# Single-residue edits to a nanobody against a staphylococcal sigma factor

A surface that mixes nonpolar, polar and charged side chains poses a double problem: a binder must cover the greasy parts closely without stripping the polar groups of water and leaving them unpaired. A largely helical site of this kind was examined on a sigma-70 family RNA polymerase sigma factor from Staphylococcus, possibly a single domain of the protein. All structures and all changes in binding came from computation, not from experiment.

Target sequence: MRYDKATVKEFILNYHKTINSSDAYNEDIDIDDFFNVNDQAETHDIDNNIEESIFYNELEAVVERVATEKEHNLFLLLCNGVSFEKAGSIFGVKEARAKQMLNKLLDKLELV

Starting nanobody (VHH): EVQLVESGGGLVQAGGSLRLSCVASGITIENSILAWYRQPPGNERDWVATILRRLKLDADSVKGRFTVSRDNAKNTLYLQMNSLEPEDTATYYCWDPNNKIWGQGTLVTVSS

Predicted structure:
């Protein structure tokens, strides 16, 4: 099954750990940087994240197609490390409702 | 202590533009999740936009017209509002879900 619920859930809730490094900054580039825009030394974390970034891009494209707006926004927030309680408060729903929203999205993804 | 102070509200004609500011103190806005809400007269607060690092989300009702952004040097969150409609009339609030702090709000009135 391409999008097993347990596997996708674990990915969504842990993806933020792969993006907490140098991706936090906006894309404005300091031209005074001695190295090009990518002055990041190729860190071990970046090398380990290539497969996860590819999977994320594929999954996000599917989510954008099948999810409601709130489900898509919840997906993005969770992938960026926002807790269910905080994501819920942003949309005016309780933590339990936010968890139910993710379960509904996972059901949709499993049917893809 | 965390404080959020909105400014930039006022009277504007339909089709016009306005930029709201939310100056933060007690937190570093660069790594914070922050949101804009609005409360139309006689109604509940509705979510408008959220920013977390490079992630920017907005409600369908304002998509394509409003843009959330930040200036890390000034520790300030912005909401650029274009193509304003009378339905955008509301008090606009800055919200910090981590500290559960609202700003005092800034009134935007859009005349037809």
């Amino acid at each position: 099954m391409r999008y097993d619920k347990a596997t996708v859930k674990e990915f969504i809730l842990n993806y933020h750990k792969t993006i907490n490094s140098s991706d936090a900054y906006n894309e404005d580039i300091d031209i005074d940087d001695f190295f090009n825009v990518n002055d990041q030394a190729e860190t071990h974390d970046i090398d380990n994240n290539i497969e996860e970034s590819i999977f994320y891009n594929e999954l996000e494209a599917v989510v954008e197609r099948v999810a409601t707006e709130k489900e898509h926004n919840l997906f993005l927030l969770l992938c960026n490390g926002v807790s269910f309680e905080k994501a819920g408060s942003i949309f005016g729903v309780k933590e339990a409702r936010a968890k139910q929203m993710l379960n509904k999205l996972l059901d949709k993804l499993e049917l893809v | 202590e965390v404080q959020l102070v909105e400014s930039g509200g006022g009277l504007v004609q339909a089709g016009g533009s306005l930029r709201l500011s939310c100056v933060a103190s007690g937190i570093t806005i660069e790594n914070s999740i922050l949101a804009w809400y609005r409360q139309p007269p006689g109604n509940e607060r509705d979510w408008v936009a959220t920013i977390l690092r490079r992630l920017k989300l907005d409600a369908d009702s304002v998509k394509g017209r409003f843009t959330v952004s930040r200036d890390n040097a000034k520790n300030t969150l912005y909401l650029q509002m274009n193509s304003l409609e009378p339905e955008d009339t509301a008090t606009y609030y800055c919200w910090d879900p981590n500290n559960k702090i609202w700003g005092q709000g800034t009134l935007v009135t859009v005349s037809s």

Residues were numbered sequentially along each chain, not by an antibody scheme. In the starting model, the nanobody's CDR2 loop lay against target Asn73, Leu76, Leu77 and Asn80, while its CDR3 loop reached target Glu85 and Lys86. Binder Ile33 in CDR1 and the framework residues Tyr37 and Trp47 gathered around target Ile90.

A script chose the edits, all in the nanobody. Each variant was made from, and compared with, the best design up to that point, called the incumbent.

## 1. Leu57Ser

Leu57 in CDR2 rested against target Asn73, Leu76 and Leu77. Replacing it with serine was predicted to diminish binding, and the starting design was kept. The variant could not be placed confidently on the target. A short, polar side chain probably left the target leucines without their hydrophobic cover.

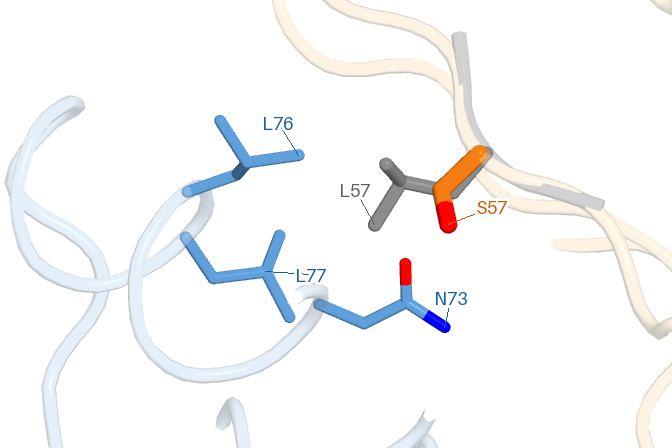
Leu57Ser laid onto the earlier design's pose beside target Asn73, Leu76 and Leu77, with the old side chain gray, the new one orange and target residues blue. Dashes in these pictures mark polar contacts in a single prediction; a bond that most other predictions lack is treated as absent in the text.

## 2. Trp95Gln

Trp95 in CDR3 only grazed target Ser89. The glutamine variant underperformed in silico and was discarded. No reliable complex emerged, which so slight a contact did not explain. The indole ring may have supported the neighboring binder residues.

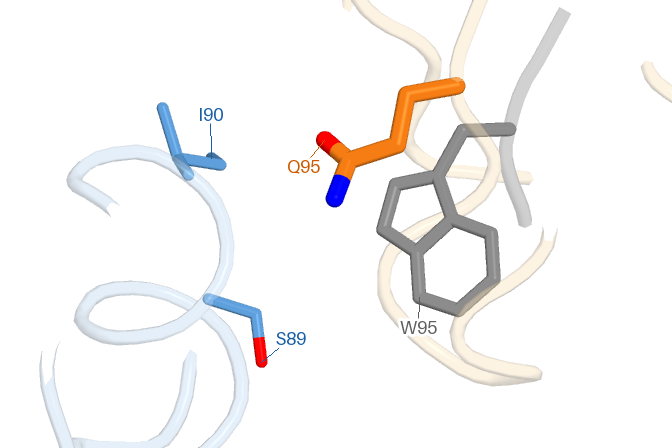
Trp95Gln with target Ser89 and Ile90.

## 3. Leu52Met

Leu52 in CDR2 made marginal contact with target Asn80 and Val82. With methionine there, the nanobody was expected to be a weaker binder, and the edit was dropped. Its position on the target was uncertain. Methionine is also nonpolar, so its flexible, unbranched shape was the likelier drawback.

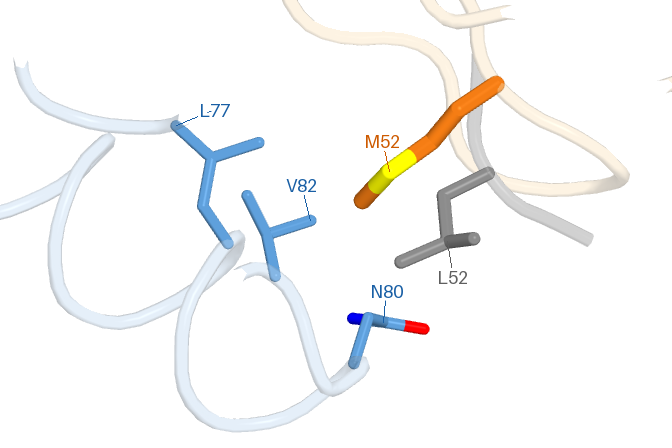
Leu52Met with target Leu77, Asn80 and Val82.

## 4. Leu52Pro

The same leucine, at the fringe of target Asn80 and Val82, was changed to proline. This edit was predicted to diminish binding and was not kept. Modelling gave no dependable pose. Proline has little reach and restricts the backbone, which may have distorted CDR2.

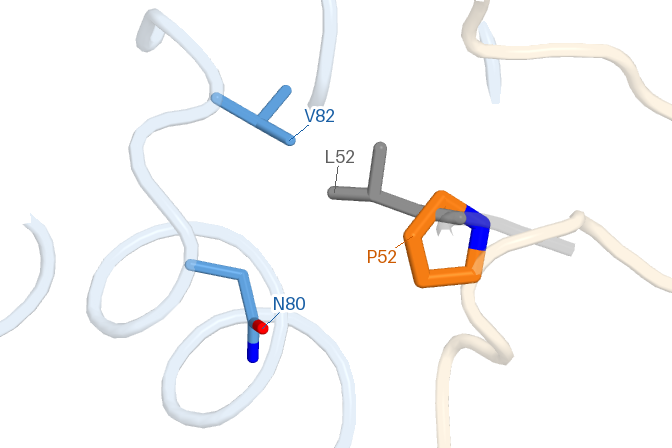
Leu52Pro laid onto the earlier design's pose beside target Asn80 and Val82.

## 5. Asn98Trp

Asn98 in CDR3 lay against target Lys86 and formed a hydrogen bond with it. Tryptophan left predicted binding about the same, so the incumbent stayed. The ring still leaned on Lys86, but the hydrogen bond disappeared, as did the contact between binder Ile33 and target Val82. A broad nonpolar face against the lysine may have offset those losses.

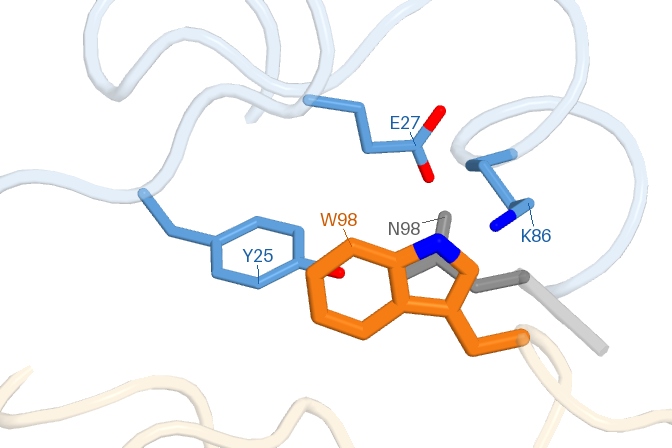
Asn98Trp with target Tyr25, Glu27 and Lys86.

## 6. Leu55Phe

Leu55 in CDR2 was nestled against target Leu76, Leu77 and Asn80. The phenylalanine variant underperformed in silico, and leucine was retained. No trustworthy binding arrangement was found. A wide, rigid ring probably fitted poorly where the branched leucine was already in close contact.

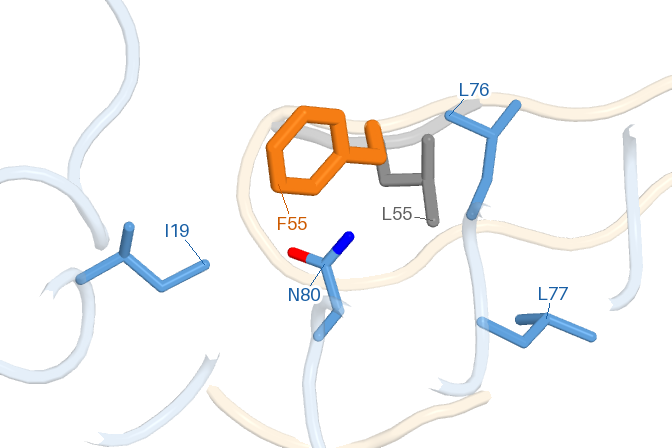
Leu55Phe laid onto the earlier design's pose beside target Ile19, Leu76, Leu77 and Asn80.

## 7. Leu52Phe

Phenylalanine replaced the CDR2 leucine that brushed target Asn80 and Val82. The edit was predicted to boost binding, and this variant became the incumbent. Phe52 made full contact with both target residues. Its flat ring apparently bridged a gap that leucine left open, with a rigidity that methionine lacked and a reach that proline lacked.

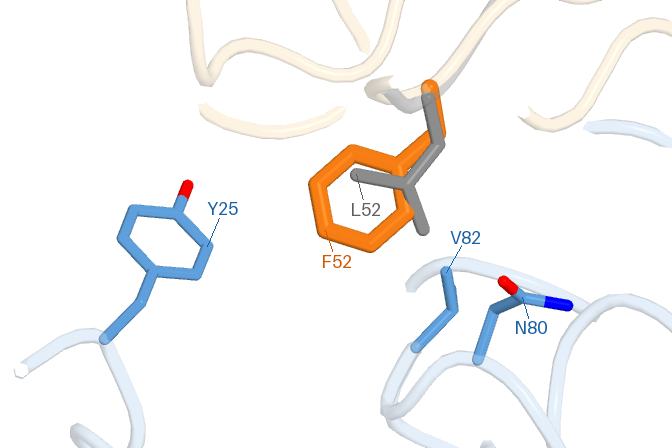
Leu52Phe with target Tyr25, Asn80 and Val82.

## 8. Thr50Tyr

Thr50 in CDR2 lightly touched target Leu77 and Ile90. The tyrosine variant was expected to be a much weaker binder than the Phe52 incumbent and was rejected. It had no well-defined position on the target. Threonine's light contact evidently did not mean that there was room for a large ring.

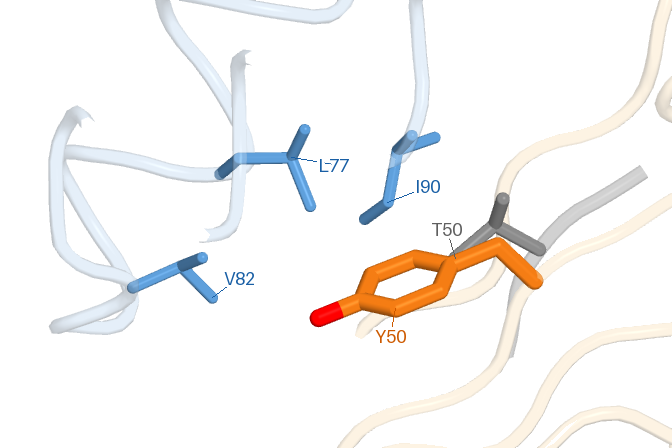
Thr50Tyr with target Leu77, Val82 and Ile90.

## 9. Leu55Phe

This edit was repeated with Phe52 present, Leu55 still lying against target Leu76, Leu77 and Asn80. A large loss of binding was predicted, and the incumbent stood. The complex again could not be modelled with confidence. The aromatic side chain that suited position 52 seemed too bulky for this already occupied spot.

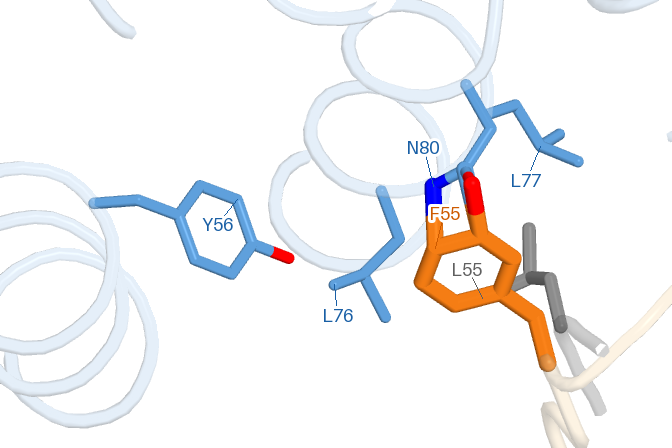
Leu55Phe with target Tyr56, Leu76, Leu77 and Asn80.

## 10. Asn98Asp

Asn98, still hydrogen-bonded to and resting on target Lys86, was exchanged for aspartate. The variant performed about as well as the incumbent in silico and was not adopted. Asp98 stayed against Lys86 and formed a salt bridge with it. Trading an existing hydrogen bond for an ion pair may have gained little, since charged groups are costly to desolvate.

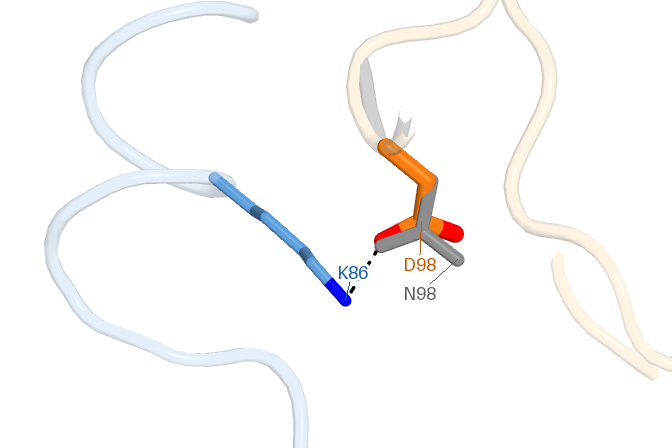
Asn98Asp with target Lys86, the old binder laid onto the new pose.

## 11. Arg54Glu

In the incumbent, Arg54 in CDR2 only skimmed target Ile19. Reversing its charge had little effect on predicted binding, and arginine remained. Glu54 made no persistent contact with the target. The position was probably exposed enough in this design to accept either charge.

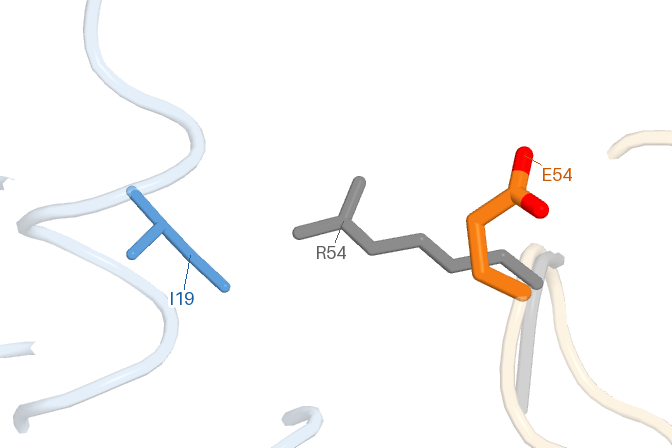
Arg54Glu with target Ile19.

## 12. Pro97Asn

Pro97 in CDR3 sat against target Ile90. Asparagine was predicted to boost binding greatly, and the new incumbent carried both Phe52 and Asn97.

Asn97 formed a hydrogen bond with the backbone of target Lys86 in place of the Ile90 contact. Binder Ile33 gained a contact with Lys86, and binder Lys100 gained a hydrogen bond to target Ser89, while binder Asn98 lost its hydrogen bond and close contact with Lys86. Removing the proline ring probably let CDR3 resettle while supplying a hydrogen-bond donor, although the two effects could not be separated.

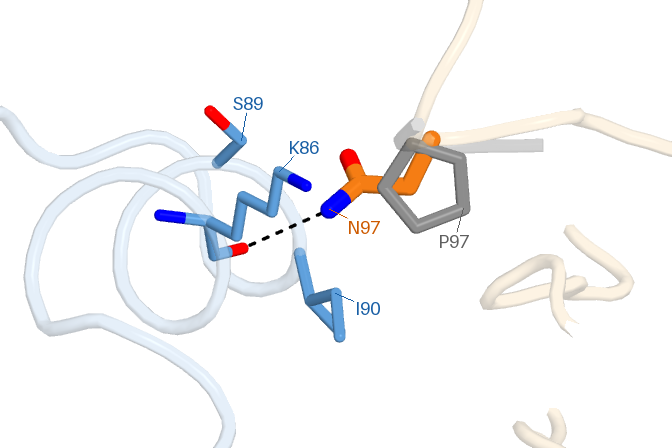
Pro97Asn with target Lys86, Ser89 and Ile90.

## 13. Thr50Tyr

In the Asn97 incumbent, Thr50 made only glancing contact with target Ile90. Its tyrosine variant underperformed by a wide margin in silico and was set aside. No convincing pose was obtained, suggesting that the changes around CDR3 had opened no space for the ring.

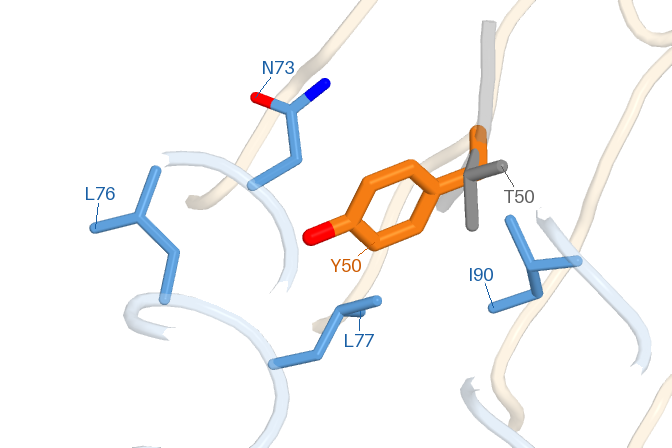
Thr50Tyr with target Asn73, Leu76, Leu77 and Ile90.

## 14. Arg53Thr

Arg53 in CDR2 formed a hydrogen bond with target Asn20 in the incumbent. With threonine, the nanobody was expected to be a far weaker binder, so arginine was kept. Thr53 had no stable target contact and was presumably too short to reach Asn20. The lost bond alone did not clearly account for so large an effect.

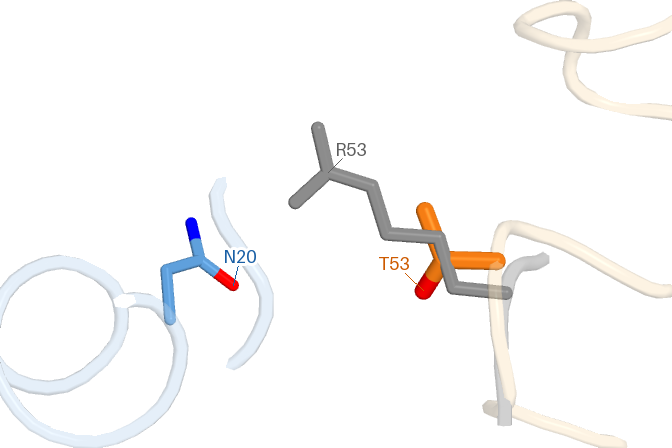
Arg53Thr with target Asn20.

## 15. Leu57Pro

Leu57 continued to cover target Asn73, Leu76 and Leu77. Proline was predicted to diminish binding sharply and was not carried forward. The variant's placement was unreliable. Like serine, proline lacked leucine's nonpolar reach, and it may also have strained the backbone.

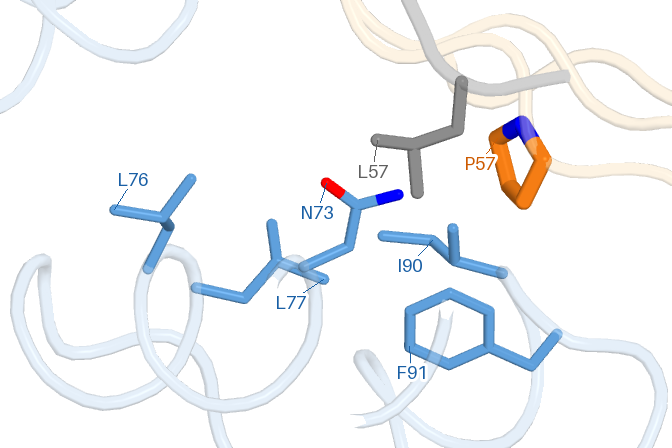
Leu57Pro with target Asn73, Leu76, Leu77, Ile90 and Phe91.

## 16. Phe52Tyr

A hydroxyl group was added to Phe52, which lay on target Asn80 and Val82. The variant and the incumbent were roughly level in silico, and phenylalanine stayed. Tyr52 kept the contact with Val82 but not with Asn80. The shared aromatic ring therefore seemed to be the useful feature, with no net benefit from the hydroxyl.

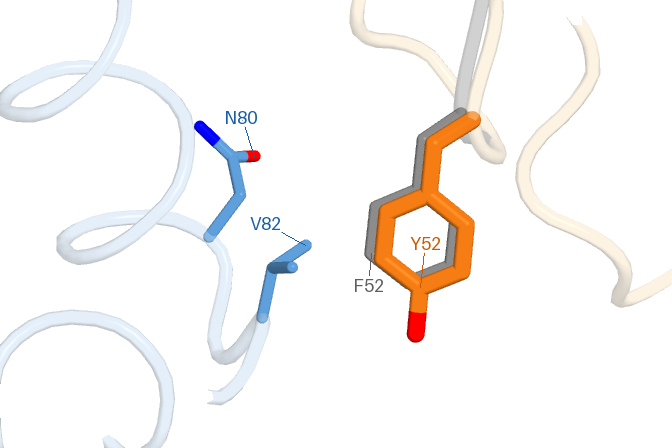
Phe52Tyr with target Asn80 and Val82.

## 17. Asn98Asp

With Asn97 beside it, Asn98 was only just in touch with target Lys86. The aspartate variant was expected to be a stronger binder and became the incumbent. Asp98 formed a salt bridge with Lys86. In variant 10 that ion pair had replaced a hydrogen bond, whereas here it engaged a lysine that residue 98 had largely released, which probably explained the different outcomes.

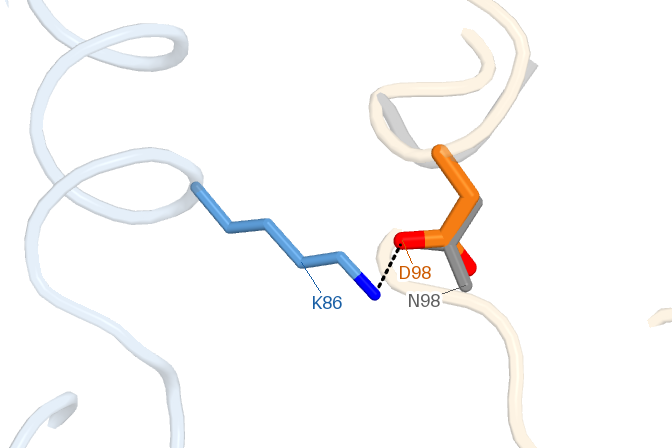
Asn98Asp with target Lys86, the old binder laid onto the new pose.

## 18. Thr50Tyr

Tyrosine was introduced into the Asp98 incumbent, where Thr50 again grazed target Ile90. The edit was predicted to diminish binding greatly, and threonine was retained.

This time the new contacts could be modelled. Tyr50 pressed against Ile90, but binder Ile33 and Trp47 lost their contacts with that residue, and binder Tyr37 lost its hydrogen bond to the Ile90 backbone. The ring appeared to wedge the established partners away, a form of crowding that would also fit variants 8 and 13.

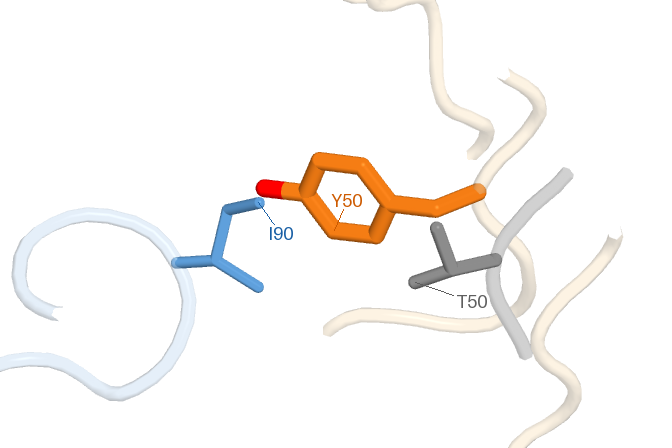
Thr50Tyr with target Ile90.

## 19. Leu57Pro

Proline was tested in the Asp98 incumbent in place of Leu57, which still contacted target Asn73, Leu76 and Leu77. The variant underperformed heavily in silico and was discarded. It yielded no confident model of the complex. The added salt bridge in CDR3 apparently could not compensate for removing this leucine.

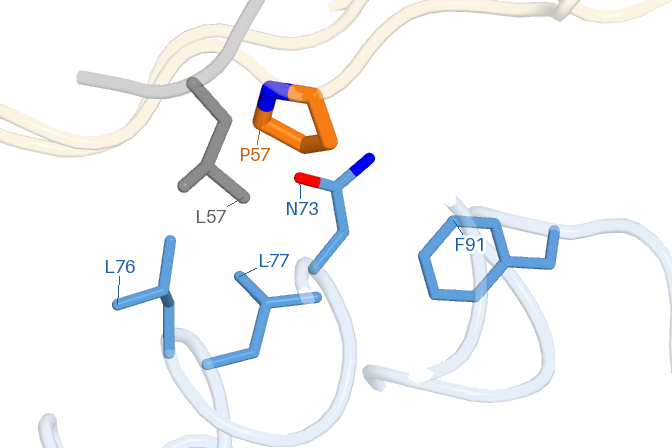
Leu57Pro with target Asn73, Leu76, Leu77 and Phe91.

## The resulting design

The best design overall was variant 17, Leu52Phe/Pro97Asn/Asn98Asp. It was expected to be a much stronger binder than the starting nanobody, and its interface was predicted with confidence.

Final sequence: EVQLVESGGGLVQAGGSLRLSCVASGITIENSILAWYRQPPGNERDWVATIFRRLKLDADSVKGRFTVSRDNAKNTLYLQMNSLEPEDTATYYCWDNDNKIWGQGTLVTVSS

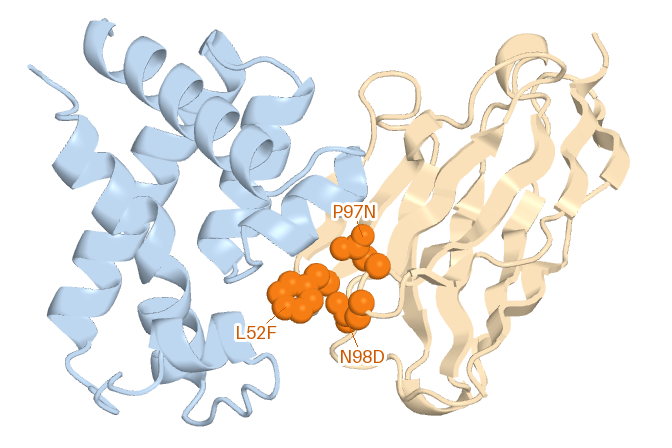
The whole final complex, with the target pale blue, the binder pale orange and the side chains that differ from the start shown as orange spheres.

## What the predictions favored at this site

The predictions favored closely fitted nonpolar side chains over the target's hydrophobic residues. Binder Leu55 and Leu57 covered target Leu76 and Leu77, and no tested replacement matched either. Position 52 preferred an aromatic ring against target Val82, with phenylalanine and tyrosine about equal. Binder Ile33, Tyr37 and Trp47 held target Ile90 through packing and a backbone hydrogen bond, although none was edited directly. Next to them, the small Thr50 was consistently preferred to tyrosine.

Around target Lys86, the predictions favored polar partners in CDR3: Asn97 for the lysine's backbone and, once that was present, Asp98 for its charge. Binder Lys100 paired with target Glu85, and the framework residue Asp60 made a backbone hydrogen bond with target Glu69 despite their like charges; neither was varied. Binder Arg54 paired with target Asp23 in the final model but had earlier tolerated charge reversal. Trp95 and Arg53 were worth keeping, even though neither made a substantial target contact in the final model.

The changes to avoid, on these predictions, were tyrosine at binder position 50, phenylalanine at 55, serine or proline at 57, methionine or proline at 52, threonine at 53 and glutamine at 95. Added bulk was favored only where it appeared to fill a gap without displacing the contacts around target Leu76, Leu77 and Ile90.